The nanobody discussed here is modelled against a largely hydrophobic surface of Group-specific protein, made up of helices, neighboring loops and a few strand residues. All structures and binding effects come from computation rather than measurement.

The target sequence is: MNAIHSTTISYNETPTITQIHHFYALMTTFQANLFISKHGTLTSIKNLSTLVSFFLTVKKRDLVLFIFEGIDAKRALRTLFPS

The starting nanobody sequence is: QVQLVESGGGSVQAGGSLRLSCVASGDILLLYEIGWFRQAPGKEREGVAALTGPFRITYYADSVKGRFTVSLDNAKNTVYLQMNSLKPEDTALYYCAAQLGPSGRPGDPSGDYYWGQGTQVTVSA

Predicted structure:
Amino acid sequence: MNAIHSTTISYNETPTITQIHHFYALMTTFQANLFISKHGTLTSIKNLSTLVSFFLTVKKRDLVLFIFEGIDAKRALRTLFPS
Amino acid sequence: QVQLVESGGGSVQAGGSLRLSCVASGDILLLYEIGWFRQAPGKEREGVAALTGPFRITYYADSVKGRFTVSLDNAKNTVYLQMNSLKPEDTALYYCAAQLGPSGRPGDPSGDYYWGQGTQVTVSA
């Protein structure tokens, strides 16, 4: 079943390259698409370089929306943003 | 195989502070989760504090929020638990625990954890 699950994160510090790489590596183990947005602009994340480029533009206290779509959407959200 | 070595336990009066340390084998940055559990006599093991996922999202048990702080020193491959304002009910054997990959929910002891030997914390009234 295809589903959509999302979360909003505010960052005090820009994630390190190591953190972004780890995030992307885990993301690719799920059957889910990732879309991210800040300030209303939605970006489809198809590769690591797009994700890195996105985070290079994130400013302190920006609200970043992560949207997972697909069979694994809920599991991806829970794994990448545990709470 | 992950090996974890705790230190820093001891006895302290209520209101006191202790800092626990855990040195991990291998690169701590490659772990999915690293943190602390505790078990008091006659109670189930419970999650205390952890750094989870790629973005090291912090987990704290409700009973320790505001008093305990988990932190990571990548250069020393070490996770710390700073325990302030200690209470007698914090008395327990404290375990360092790590996951290589995601398993279960953060703080759930039934996940696939590597465990340290434990370090005793005793808080007298």

Residues are numbered sequentially along each chain, with no antibody scheme. Every substitution is in the binder, and each mutant is built on the current lead and compared with it. The first lead is the starting design, which cannot be placed reliably on the target.

The first mutant combines L31->F and Y32->W in CDR1, where neither original residue has known contacts. The pair appears to impair predicted binding. The pose stays uncertain, so there is no structural explanation for how the larger aromatic side chains fare.

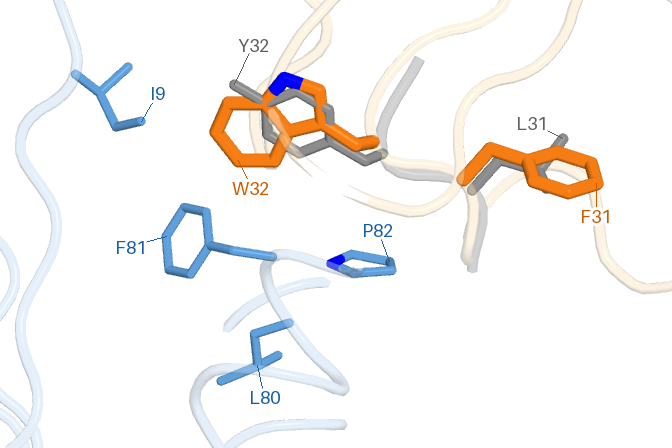
L31->F and Y32->W near target I9, L80, F81 and P82, with the old binder laid onto the new pose, old side chains in gray, new ones in orange and target residues in blue. In every panel, a dashed line is a polar contact in that particular model; some don't hold up in repeat predictions, and the text doesn't count them.

P102->G and R105->Y replace a rigid proline and a positive charge in CDR3, again without known contacts. Modelled in complex with the target, this mutant is seemingly a weaker binder. Glycine may loosen the loop, but with no dependable pose that remains a guess.

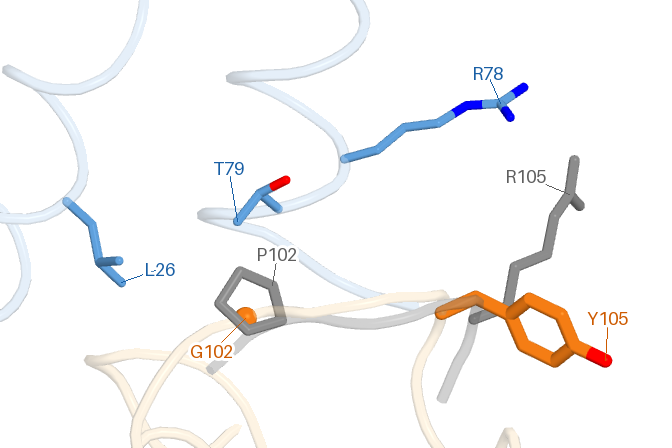
P102->G and R105->Y, shown with target L26, R78 and T79.

In CDR2, P54->Q and F55->L exchange two ring-containing residues, whose partners are unknown, for a polar and an aliphatic one. The mutant is predicted to perform worse than the current lead. Its placement is also unreliable, and the two effects cannot be separated.

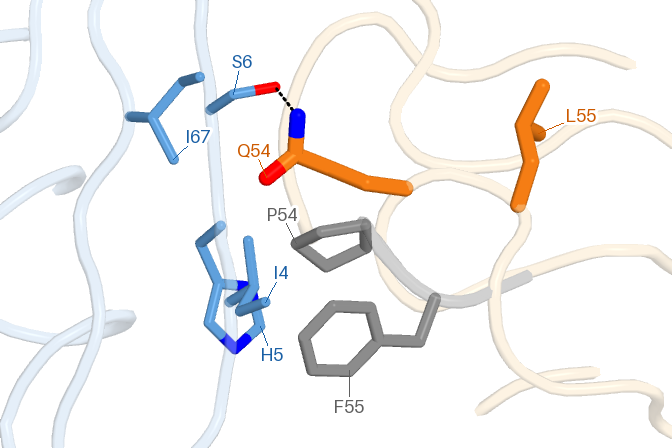
P54->Q and F55->L near target I4, H5, S6 and I67, with the old binder laid onto the new pose.

L29->P puts a proline into CDR1, while P54->R replaces one in CDR2 with a charged residue. Neither old residue has established contacts. With these substitutions, engagement with the target will likely be impaired. No trustworthy pose emerges to show why.

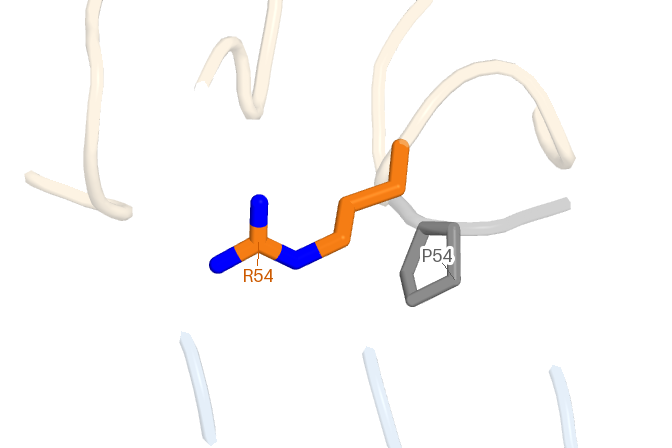
P54->R, with the old binder laid onto the new pose and no target residue close enough to draw.

E33->A in CDR1 and Q99->A in CDR3 trim two polar side chains, neither with known partners, to methyl groups. Together they appear to improve predicted binding, and the mutant becomes the current lead. The binder now has a defined pose, with CDR2 against the target, yet neither alanine makes a consistent contact. The benefit is presumably indirect, perhaps because the smaller side chains let the loops settle.

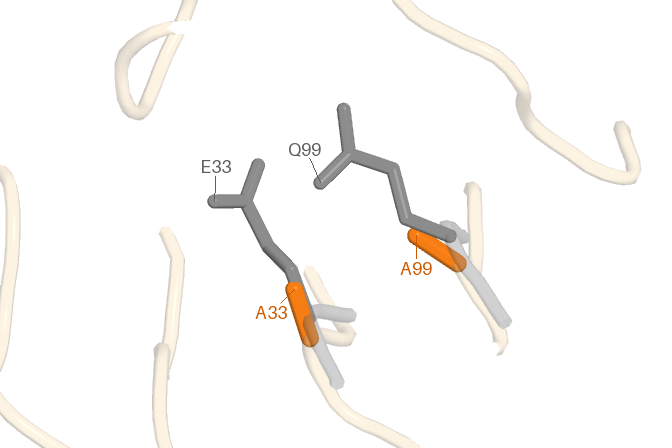
E33->A and Q99->A, with no target residue close enough to draw.

The next mutant carries P54->M and F55->M. In the lead, binder P54 rests against target H22, F23, L26 and L80, and its backbone hydrogen-bonds to target Q19. Binder F55 sits among target P15, Q19, F23, F55 and F81. In the model, the double methionine mutant is seemingly a much weaker binder, and its pose is no longer reliable. Since methionine is also nonpolar, the result suggests that shape or rigidity matters here as well as hydrophobicity.

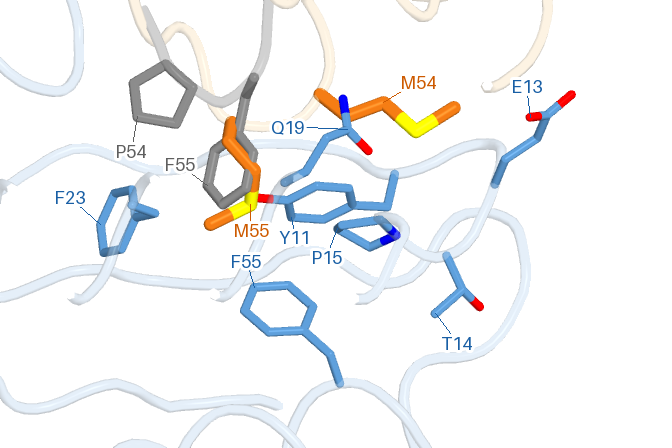
P54->M and F55->M, shown with target Y11, E13, T14, P15, Q19, F23 and F55.

F55->Y adds only a hydroxyl to the binder ring that lies against target P15, Q19 and the cluster of phenylalanines. This mutant is predicted to perform far worse than the current lead and has no settled pose. The mostly nonpolar pocket probably lacks either room for the hydroxyl or a partner to repay the cost of burying it.

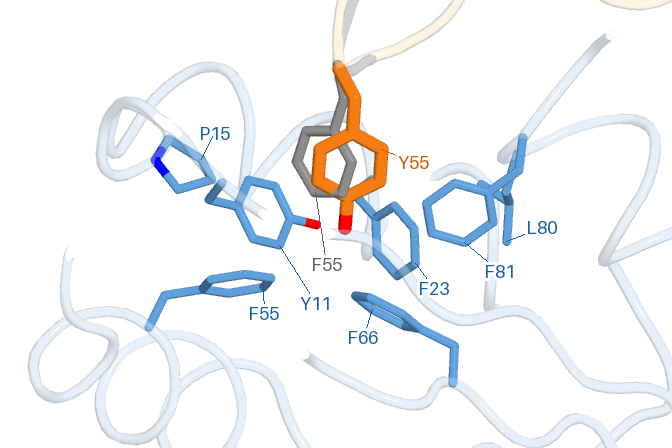
F55->Y laid onto the lead's pose, among target Y11, P15, F23, F55, F66, L80 and F81.

L30->M and G53->T alter binder residues that only graze the target, L30 at H22 and G53 at P82. If the binder takes on both, its engagement will likely be severely impaired. The pose becomes uncertain, which such light contacts do not explain. Glycine may permit a CDR2 turn that branched threonine resists, although the methionine could also contribute.

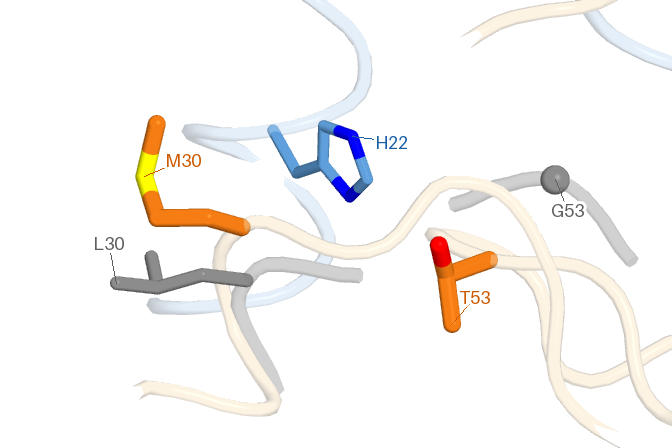
L30->M and G53->T laid onto the lead's pose, beside target H22.

L29->F enlarges a CDR1 side chain that leans on target T18, and F55->P replaces the binder's ring in the phenylalanine-lined pocket. The pair appears to impair predicted binding greatly, leaving no dependable pose. Proline would fill less of the pocket and constrain the backbone beside binder P54, though its effect is not separated from that of L29->F.

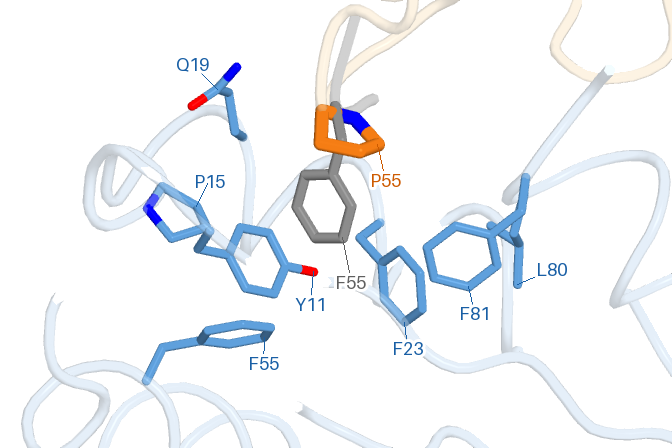
F55->P laid onto the lead's pose, with target Y11, P15, Q19, F23, F55, L80 and F81.

R56->L replaces a CDR2 arginine that just brushes target Q19, and A99->Q restores the original glutamine where the alanine has no regular target contact. Modelled with the target, the mutant is seemingly a far weaker binder and cannot be placed reliably. Leucine offers no side-chain hydrogen bond to target Q19, and the glutamine may undo the earlier gain. Either could be responsible.

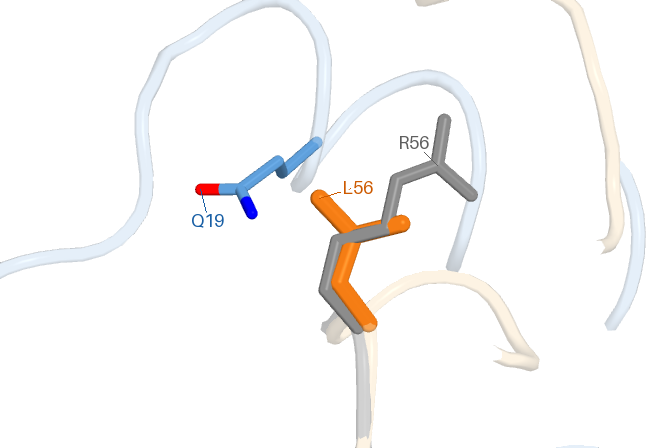
R56->L laid onto the lead's pose, next to target Q19.

G53->R and P54->D put charges at the binder glycine near target P82 and at the proline seated on target H22, F23, L26 and L80. The mutant is expected to perform far worse than the current lead, and the pose is lost. An aspartate would be costly to bury on that nonpolar patch, and replacing both glycine and proline may reshape the turn.

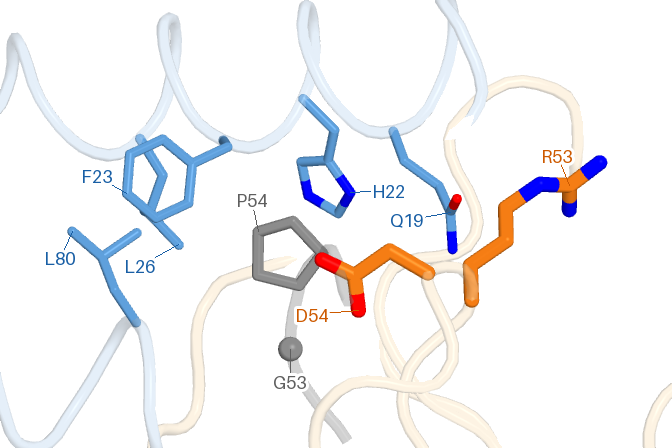
G53->R and P54->D laid onto the lead's pose, with target Q19, H22, F23, L26 and L80.

R56->H changes only the binder arginine that skims target Q19. With this substitution, engagement will likely be greatly enhanced, and the mutant becomes the current lead. Binder H56 forms a hydrogen bond to target Q19, and binder L30 now rests on target T18. Meanwhile, binder P54 gives up its backbone bond to Q19, and binder I57 leaves target P82. The shorter, less flexible histidine plausibly holds a polar group where the glutamine can use it.

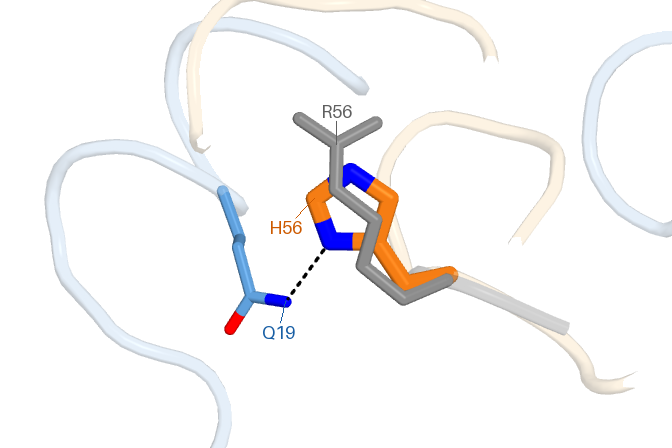
R56->H, shown with target Q19.

L30->N and P106->Q make two nonpolar binder residues polar. L30 lies against target T18, and P106, in CDR3, against target P82. These substitutions appear to impair predicted binding. N30 touches target H22 instead, Q106 finds no lasting partner, and binder L29 also comes away from target T18. Binder R105 no longer sits near the like charge of target R78, but any relief seems outweighed by the lost packing.

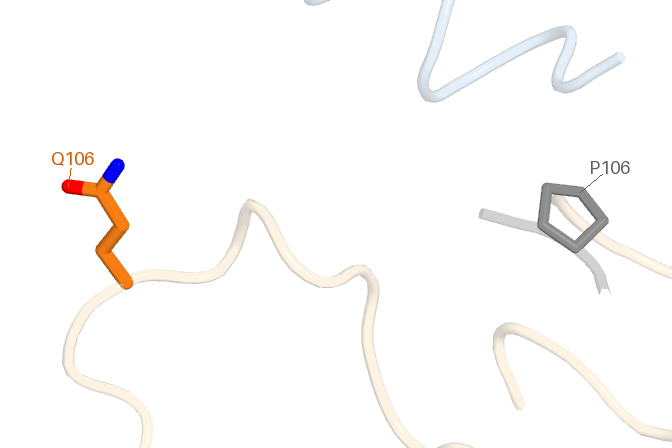
P106->Q, with the old binder laid onto the new pose and no target residue close enough to draw.

L30->S and F55->A shrink the binder side chains that cover target T18 and occupy the pocket around target F23 and F81. The modelled mutant is seemingly a much weaker binder, with no reliable pose. Alanine probably leaves the pocket underfilled, and serine may add to the loss by giving up nonpolar contact.

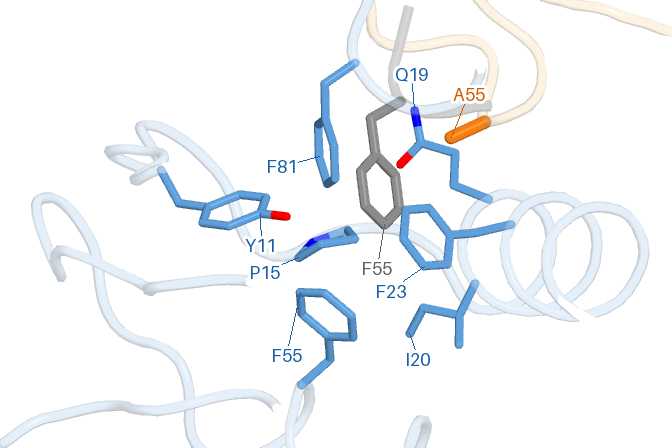
F55->A, shown with target Y11, P15, Q19, I20, F23, F55 and F81.

F55->L is now paired with G101->R. Binder F55 touches target P15, Q19, F23, F55 and F81, while G101 in CDR3 has no persistent contact. The mutant is predicted to perform better than the current lead and takes its place. L55 keeps the pocket contacts except that with target F55, and R101 makes no steady contact. Binder Y32 gains packing on target P82 as binder T52 loses it, and binder P106 reaches target S83.

Leucine seems bulky and nonpolar enough for the pocket, but neither substitution can be credited alone. Its earlier, poorer showing came with P54->Q and on the starting design.

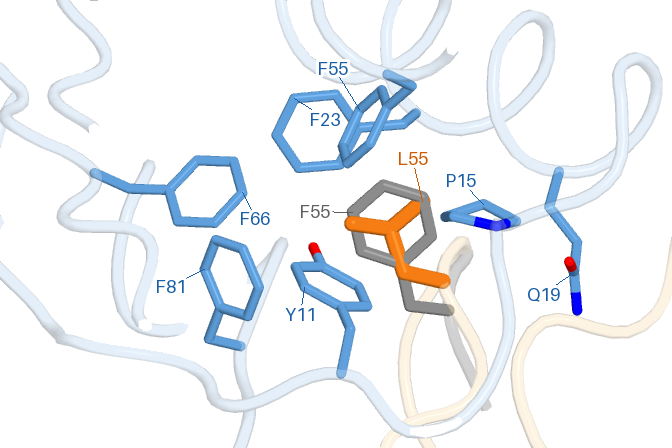
F55->L among target Y11, P15, Q19, F23, F55, F66 and F81.

P106->R replaces the binder proline that lies on target P82 and S83. If the binder takes on this substitution, its engagement will likely be impaired. The arginine has no stable target contact, and a new hydrogen bond from binder T52 to the backbone of target P82 apparently does not compensate. As with glutamine here, a long polar side chain seems a poor substitute for a compact ring that packs and also stiffens CDR3.

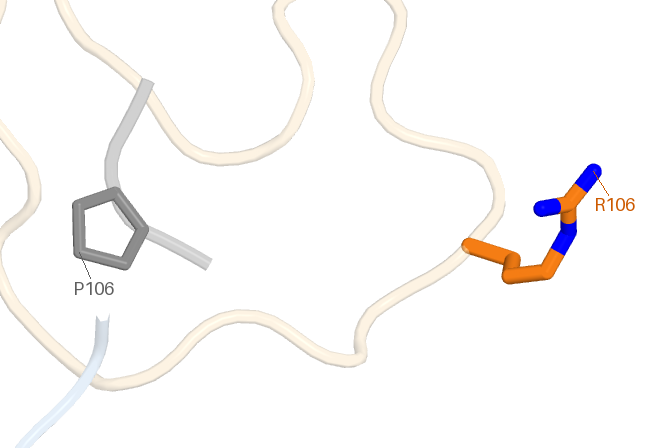
P106->R, with the old binder laid onto the new pose and no target residue close enough to draw.

Y32->W, this time alone, enlarges a CDR1 residue that contacts target L26 and P82 and hydrogen-bonds to the backbone of target T79. It appears to impair predicted binding substantially. W32 keeps a bond to T79 and the packing on P82 but loses L26. The larger ring may fit less well, although that modest change in contacts hardly explains the size of the drop.

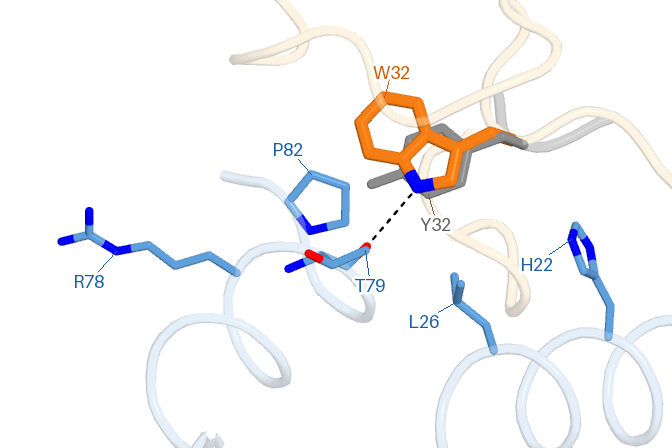
Y32->W, shown with target H22, L26, R78, T79 and P82.

The best design overall carries E33->A, F55->L, R56->H, Q99->A and G101->R. It has a confidently modelled interface and is predicted to bind far better than the starting design.

Its sequence is: QVQLVESGGGSVQAGGSLRLSCVASGDILLLYAIGWFRQAPGKEREGVAALTGPLHITYYADSVKGRFTVSLDNAKNTVYLQMNSLKPEDTALYYCAAALRPSGRPGDPSGDYYWGQGTQVTVSA

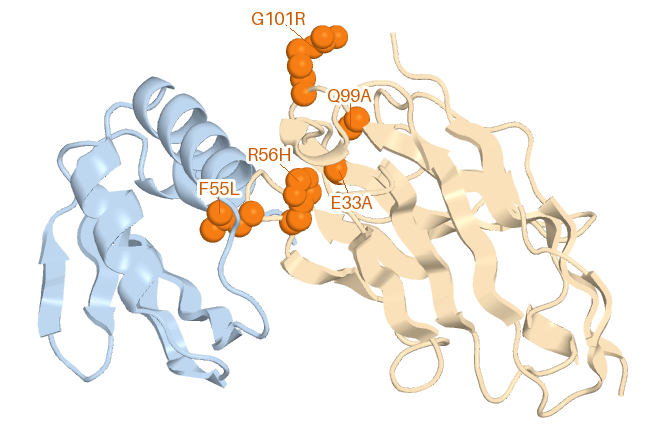
The whole final complex, with the target in pale blue, the binder in pale orange and side chains that differ from the start as orange spheres.

The predictions favor a binder centered on CDR2. Binder P54 covers target H22, F23, L26 and L80, and every mutant replacing it or its neighbor G53 fares worse, though always alongside another substitution. Position 55 suits a sizeable nonpolar side chain, leucine or phenylalanine, against target P15, Q19, F23 and F81. Histidine at 56, hydrogen-bonded to target Q19, gives the clearest gain from a single substitution, and binder I57 adds packing on target F81.

Around that core, the models favor binder L29 and L30 near target T18, tyrosine at 32 bridging target L26, T79 and P82, and the CDR3 prolines, P102 on target T79 and P106 on target P82 and S83. The alanines at 33 and 99 are worth keeping as a pair despite their lack of steady contacts. The predictions argue against tyrosine at 55, tryptophan at 32 and arginine at 106. Less directly, they also disfavor very small residues at 55 and polar or charged replacements at 30, 53 and 54.